The target was a conserved plasmid protein from Treponema primitia, possibly a single domain of it.

Target sequence: MGYEIRFLDSALEDVDSIIVYLSQFYPSTPQKFLDALERCTVNLKNNPVMYALYPDNPAFRRVVLSDYLVFYKVDEEKSLVEIYRILHGSRNLSQNIPEQGSQ

Starting nanobody, numbered sequentially along the chain: QVQLQESGGGLVAAGGSLRLSCAASGNLSGVLEMGWYRQAPGKERELVASIAKTGETHYADSVKGRFTISRDNAKNTVYLAMASLKPEDTAVYYCAALVFYRRLPPDIRLRTEYYWGQGTQVTVSS

Backbone model:
């Protein structure tokens, strides 16, 4: 059955920053990103383990979403997907993964 | 909803200066960014300058070094100081606010909305 999706505050802050950055291009660019993120959440509700574990920190799974990477964890007991970070793929990911890392 | 009121436009000689103001009111929760766009006759509306809720600014290449955006949070007002004006800067200038609306689980909905002022004319004579 479907999982529940939860965005952590850190991921919501990432979304805010992405929207502001993308607004520098065309006015429709932030919404295009948000539409893709919505579709990603539907996929995760239906199959939370469809994306690979992140090799550098297997506490996370990783979705490639255009130029961005969505990092999430699955709590199977609660049927819950927690989205922790959404980061540009060009960034130094080891320094930007939440301090909640292996905990 | 966000309401935006521009002021400060007018006619100015090339090389002159103007200062535009945009007062924001209404429900300002969710405003991530405010800024200025401009539209010359026969052209598309283009971003001139923006200032994020965080204070981060961005400028179009054509105005860098000549225009400065700033914000007075106490007055919910954004300013565009325009110096060294050129005839090419002639346009209607619009204040804009970018608002992020989100509805979180179970029905996730992620939307941005732009709110616009009525525009103020800036005319730079040669």
């Amino acid at each position: 059955m479907g999982y529940e999706i939860r965005f952590l505050d850190s991921a919501l802050e990432d979304v805010d920053s992405i929207i502001v950055y993308l607004s520098q291009f065309y006015p429709s660019t932030p919404q295009k990103f948000l539409d893709a993120l919505e579709r990603c959440t539907v996929n995760l509700k239906n199959n939370p383990v469809m994306y690979a574990l992140y090799p550098d920190n297997p506490a996370f799974r990783r979705v490639v979403l255009s130029d961005y990477l969505v990092f999430y964890k699955v709590d199977e007991e609660k049927s819950l997907v927690e989205i922790y970070r959404i980061l540009h793929g060009s960034r130094n990911l080891s320094q930007n993964i939440p301090e909640q890392g292996s905990q | 909803q966000v309401q935006l009121q521009e002021s400060g436009g007018g006619l100015v000689a090339a090389g002159g200066s103007l200062r535009l103001s945009c007062a924001a009111s209404g429900n300002l929760s969710g405003v991530l960014e405010m800024g200025w766009y401009r539209q010359a006759p026969g052209k598309e509306r283009e971003l001139v300058a923006s200032i994020a809720k965080t204070g981060e600014t961005h400028y179009a290449d054509s105005v860098k070094g000549r225009f400065t955006i700033s914000r007075d949070n106490a007055k919910n007002t954004v300013y565009l100081a325009m110096a060294s004006l050129k005839p090419e800067d002639t346009a209607v200038y619009y204040c804009a606010a970018l608002v992020f609306y989100r509805r979180l689980p179970p029905d996730i909905r992620l939307r941005t909305e732009y709110y616009w002022g009525q525009g103020t004319q800036v005319t730079v004579s040669s």

All structures and statements about binding below come from computation, and none was measured in an experiment.

The first step, T112V in the binder's CDR3, came out ahead of the starting design in the prediction. Threonine had rested against target I19 and hydrogen-bonded to Q31 through both backbone and side chain. Valine, similar in shape but lacking the hydroxyl, kept the backbone bond and lay against both residues. A nonpolar group probably suited the neighborhood of I19 well enough to outweigh the lost bond. This variant became the template, the design on which further mutations were made.

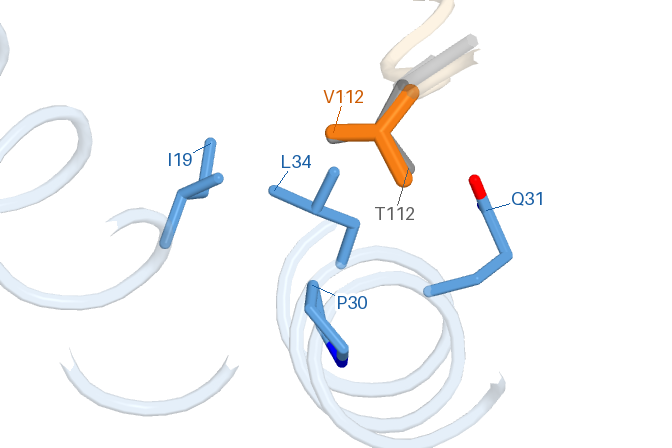
T112V near target I19, P30, Q31 and L34, with the old side chain in gray, the new one in orange and target residues in blue. Each close-up shows one of several predicted models, with close polar atoms joined by dashes; some don't hold up in repeat predictions, and the text doesn't count them.

F100Y, also in CDR3, was predicted to destabilize the complex greatly. Phenylalanine had covered a hydrophobic patch formed by target V15, I19 and L34. Tyrosine left V15 and hydrogen-bonded to D16, while the binder settled into a different position and its E33 lost a hydrogen bond to target S23. In this background, accommodating the hydroxyl seemed to cost more than its new bond returned, and the template was kept.

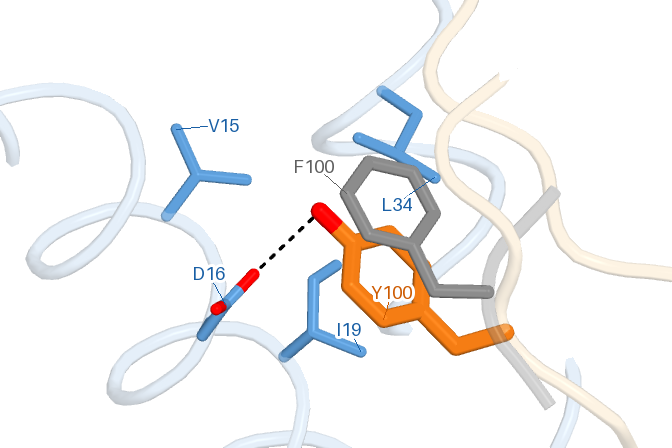
F100Y with target V15, D16, I19 and L34.

With L110T in CDR3, the design fell far behind in the prediction. Threonine preserved the backbone hydrogen bond to target Q31 but did not reach L34 and L37, the helical residues that leucine had contacted. Nearby, binder I108 left target I5 and T41, and P106 lost its backbone bond to K45. The leucine therefore appeared to anchor a whole stretch of the loop, and it was retained.

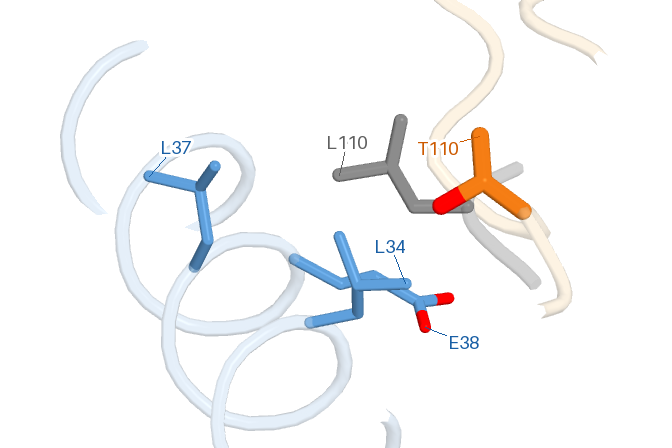
L110T with target L34, L37 and E38.

The CDR2 mutation H58F made no appreciable difference to predicted stability. Both rings lay against target Q24, so exchanging a polar ring for a hydrophobic one preserved the existing contact and added nothing. The template kept its histidine.

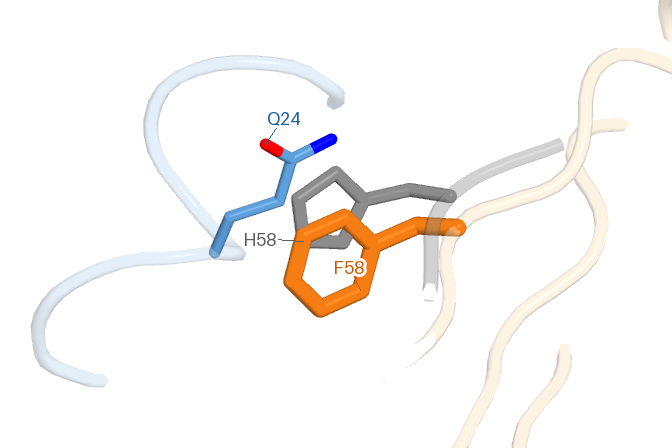
H58F beside target Q24.

P106Q, in CDR3, came out level with the template in the prediction and was not adopted. The backbone hydrogen bond to target K45 disappeared, and glutamine only grazed E4 and K45, while binder P105 moved from target I5 to E4. This part of the loop could apparently rearrange at little cost.

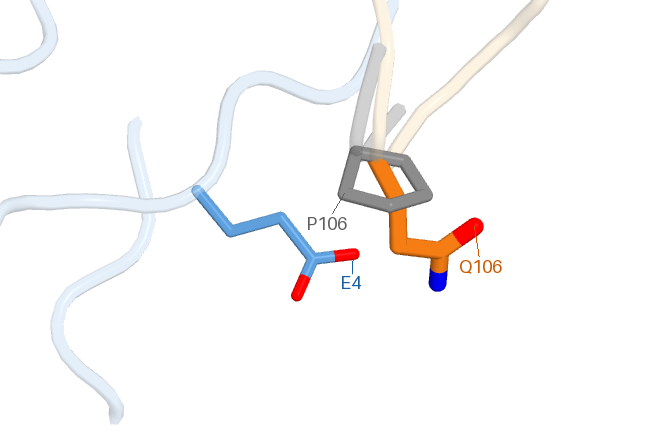
P106Q beside target E4.

A large destabilization was predicted for L98G, near the start of CDR3. Leucine had lain against target I19, whereas glycine made no lasting contact. The binder moved, forming new CDR2 contacts with target V20, Q24 and F25 but losing those of its L32 with D16 and its E33 with S23. Removing the side chain probably left a gap over I19 and loosened the base of the loop. The mutation was discarded.

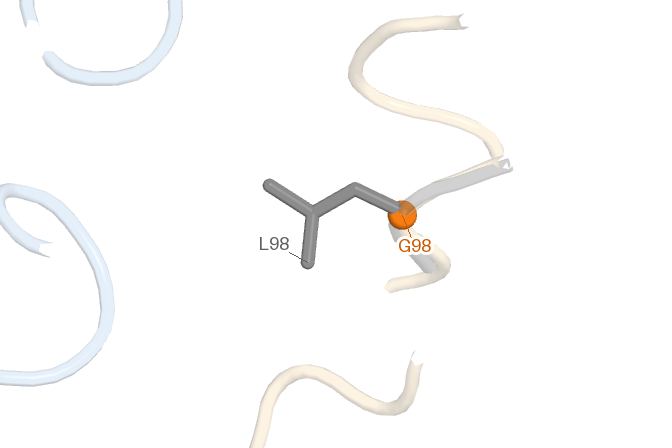
L98G, with the old binder superimposed on the new pose.

H58R neither stabilized nor destabilized the modelled complex noticeably. Arginine maintained the contact with target Q24 and added hydrogen bonds to S23 and the backbone of V20. Such bonds may only repay the cost of ordering a long side chain and stripping water from it. The template was unchanged.

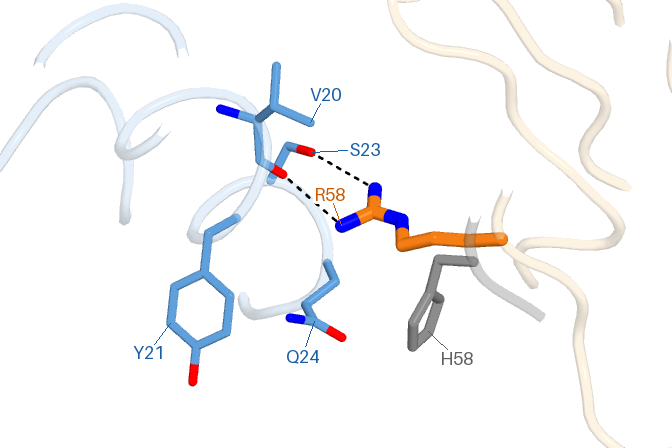
H58R with target V20, Y21, S23 and Q24.

The next step combined R102K and L110G in CDR3, and it came out far behind in the prediction. Lysine exchanged arginine's contact with target L12 for a salt bridge to D16. Glycine held the backbone bond to Q31 but left L34 and L37 uncovered, and binder I108 slid from target I5 to F7 and V15. The mutations were not separated, although the resemblance to L110T suggested that losing leucine was the main cost. Neither was kept.

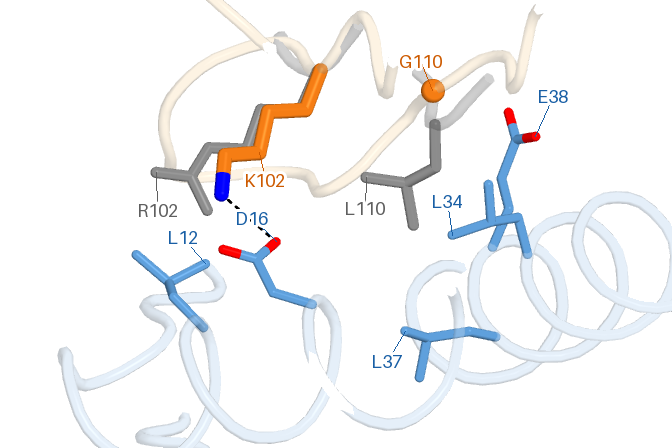
L110G and R102K with target L12, D16, L34, L37 and E38.

Pairing E33V in CDR1 with F100Y was predicted to stabilize the complex. Valine gave up glutamate's hydrogen bond to target S23 but stayed against V20, replacing a charge with a nonpolar group beside a hydrophobic residue. This time tyrosine covered V15, I19 and L34, just as phenylalanine had. Because F100Y alone had fared so poorly, E33V evidently changed how well tyrosine was accommodated, though it was never tested by itself. Both mutations entered the template.

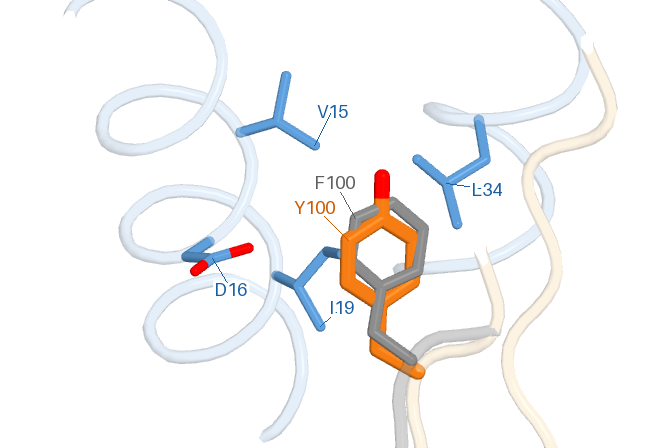
F100Y in the double mutant, with target V15, D16, I19 and L34.

Repeated on this new template, H58F left predicted stability essentially unchanged. Phenylalanine again simply took over histidine's contact with target Q24, a polar residue that probably offered little reward for extra hydrophobicity. Histidine remained.

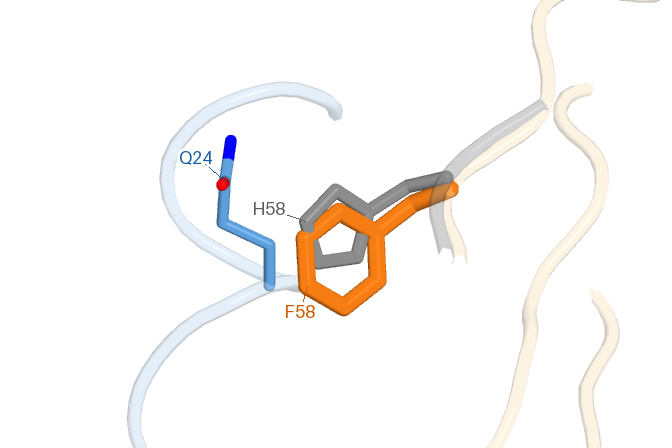
H58F on the updated template, beside target Q24.

P105G, in CDR3, came out ahead in the prediction. Proline had touched I5 on a target strand, and glycine had no persistent contact of its own, but neighboring binder L104 now reached target F7. Proline restricts the backbone whereas glycine frees it, so the loop may have been able to settle more comfortably against the strand. The mutation was carried forward.

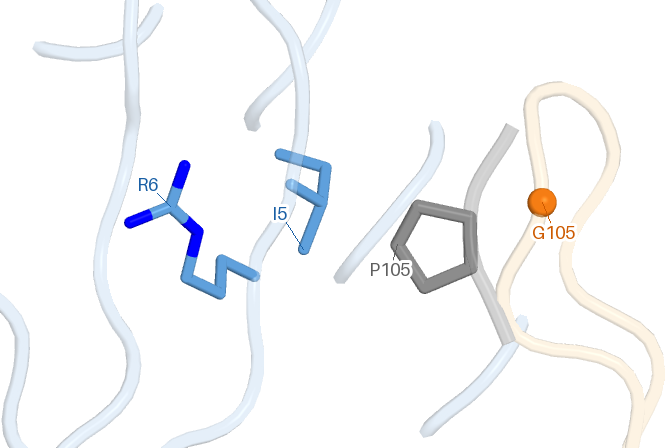
P105G with target I5 and R6.

Together, the CDR3 mutations R102S and R111E had a neutral predicted effect. Serine lost arginine's contact with target L12, while glutamate at binder position 111 only brushed target Q31 and L34, like the arginine before it. Unless the two effects cancelled, neither positive charge contributed much. The template stood.

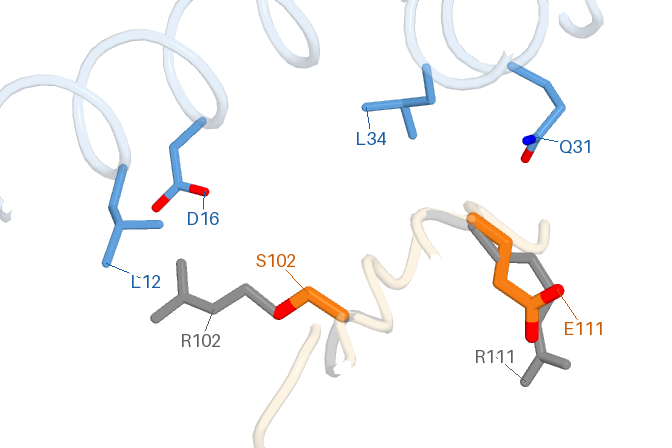
R111E and R102S with target L12, D16, Q31 and L34.

L104I with Y114W, both in CDR3, drew level with the template in the prediction and was set aside. Isoleucine kept target F7 but lost L12. The larger tryptophan stayed against P27 in a target loop, hydrogen-bonded to its backbone and extended to S23. Meanwhile binder L98 left target I19, and L110 lost its backbone bond to E38, so gains and losses may have balanced.

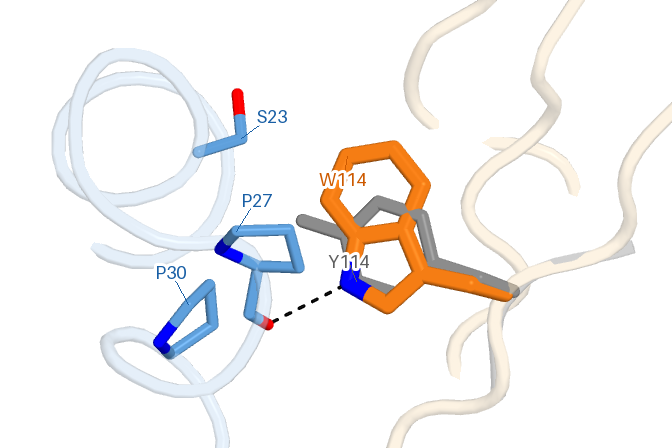
Y114W with target S23, P27 and P30.

No clear change in stability was predicted for R102Y, which was not taken forward. The tyrosine ring contacted target L12 as arginine had done. Elsewhere, binder R109 lost its salt bridge to target E38, while R111 formed bridges to D35 and E38. These charge pairs seemed interchangeable, and position 102 appeared undemanding.

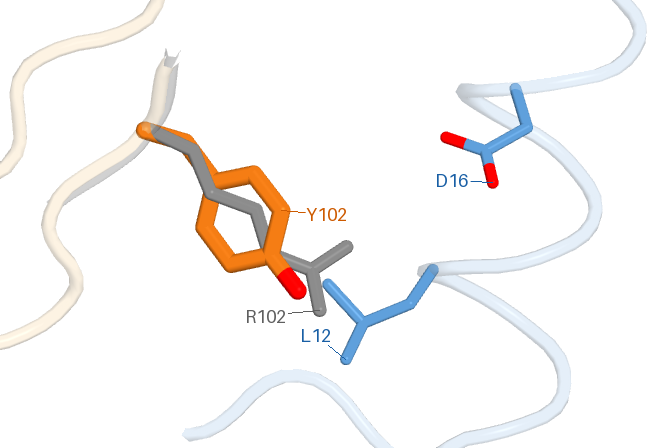
R102Y with target L12 and D16.

The CDR3 pair Y100K and R111K came out behind in the prediction. Lysine at position 100 formed a salt bridge with target D16 and still touched I19, but abandoned V15 and L34. Binder R102 and L104 also lost their hold on target L12, and L104 left F7. Since position 111 stayed marginal with either side chain, the likelier cause was a slender, charged residue replacing a ring over the hydrophobic patch. The pair was dropped.

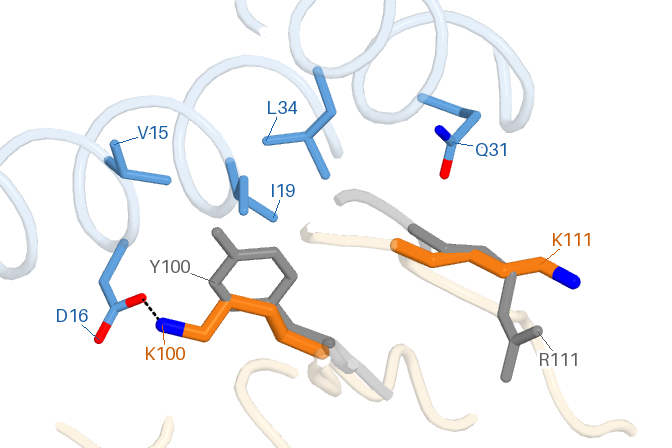
Y100K and R111K with target V15, D16, I19, Q31 and L34.

Combining E56D in CDR2 with the reversion Y100F left the prediction about where it had been. Glutamate had only skimmed target V20, and the shorter aspartate made no regular contact. Phenylalanine covered the same V15, I19 and L34 as tyrosine. This suggested that the hydroxyl was dispensable and that the earlier paired gain owed more to E33V. The template kept E56 and Y100.

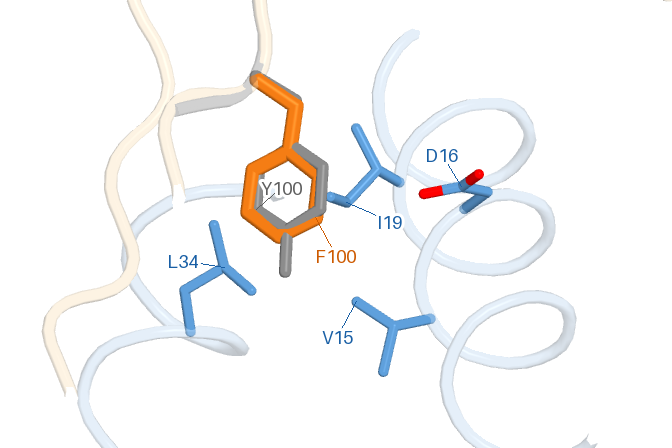
Y100F with target V15, D16, I19 and L34.

R109I together with L110E, in CDR3, was predicted to destabilize the complex severely. Isoleucine could not maintain arginine's salt bridge to target E38. Glutamate lost leucine's backbone bonds to Q31 and E38 and its close fit against L34 and L37, and binder I108 again left target I5 and T41. A negative charge beside target leucines and the acidic E38 was plausibly the larger problem, consistent with the other replacements of L110, but the pair did not isolate it. Both were rejected.

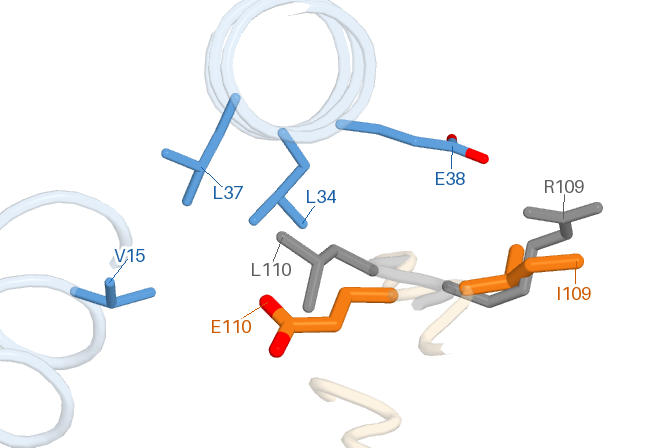
L110E and R109I with target V15, L34, L37 and E38.

For V112A, the predicted result was a tie with the template. Alanine retained the backbone hydrogen bond to target Q31 but lost valine's side-chain contacts with I19, P30 and Q31. The earlier benefit of T112V may thus have come more from removing a polar group than from filling space. Valine was kept.

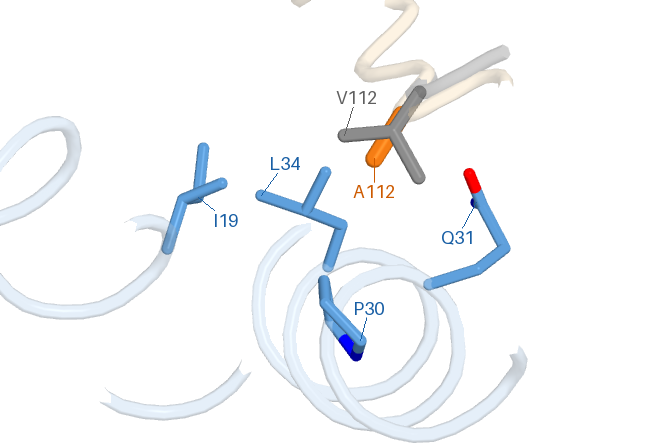
V112A with target I19, P30, Q31 and L34.

Introducing L98H and Y100W into CDR3 put the design far behind in the prediction. Histidine left target I19 and instead lay against S23, forming a hydrogen bond with it. Tryptophan held V15 and I19 but contacted D16 in place of L34. Both weakened the coverage of the hydrophobic patch, one perhaps by being polar and the other by being bulky, and their shares of the loss could not be separated. Neither was adopted.

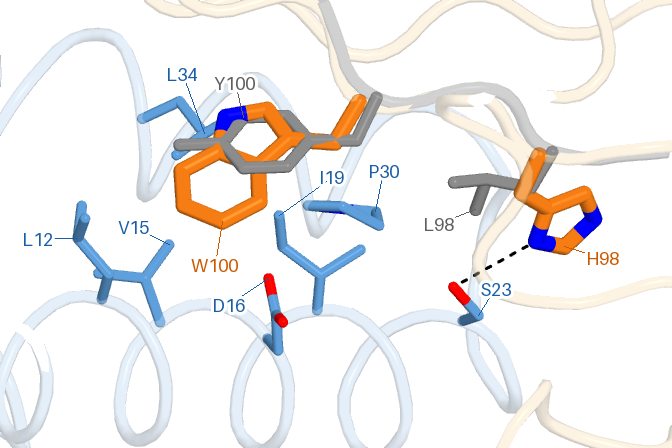
Y100W and L98H with target L12, V15, D16, I19, S23, P30 and L34.

The best design overall was the template carrying E33V, F100Y, P105G and T112V. It came out far ahead of the starting nanobody in the prediction, and its interface was modelled with confidence.

Final sequence: QVQLQESGGGLVAAGGSLRLSCAASGNLSGVLVMGWYRQAPGKERELVASIAKTGETHYADSVKGRFTISRDNAKNTVYLAMASLKPEDTAVYYCAALVYYRRLGPDIRLRVEYYWGQGTQVTVSS

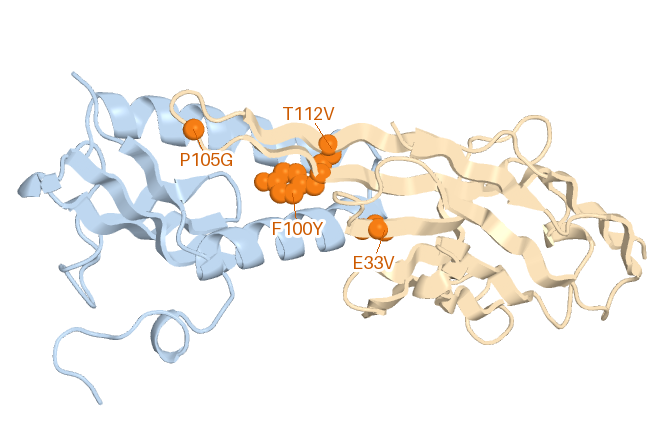
The whole final complex, with the target in pale blue, the binder in pale orange and the side chains that differ from the start as orange spheres.

Taken together, the predictions favored a binder that covered the target's hydrophobic helical surface, chiefly with CDR3. Three binder positions appeared to carry the interface: leucine at 110 against target L34 and L37, leucine at 98 against I19, and a six-membered aromatic ring at 100 over V15, I19 and L34. Phenylalanine served at 100 in both backgrounds, whereas tyrosine did so only alongside V33.

Around this core, the predictions favored small nonpolar side chains: valine at binder position 33 against target V20, and valine or alanine at 112, whose backbone bonded to target Q31. They also favored glycine over proline at 105, with binder L104 reaching target F7. Binder positions 58, 102, 106 and 111 tolerated the substitutions tried without predicted gain. The changes to avoid were shrinking L98 or L110 and placing polar or charged side chains on the hydrophobic core, and probably also enlarging the ring at 100. New hydrogen bonds or salt bridges to target D16 and S23 never made up, in the predictions, for lost hydrophobic contact there.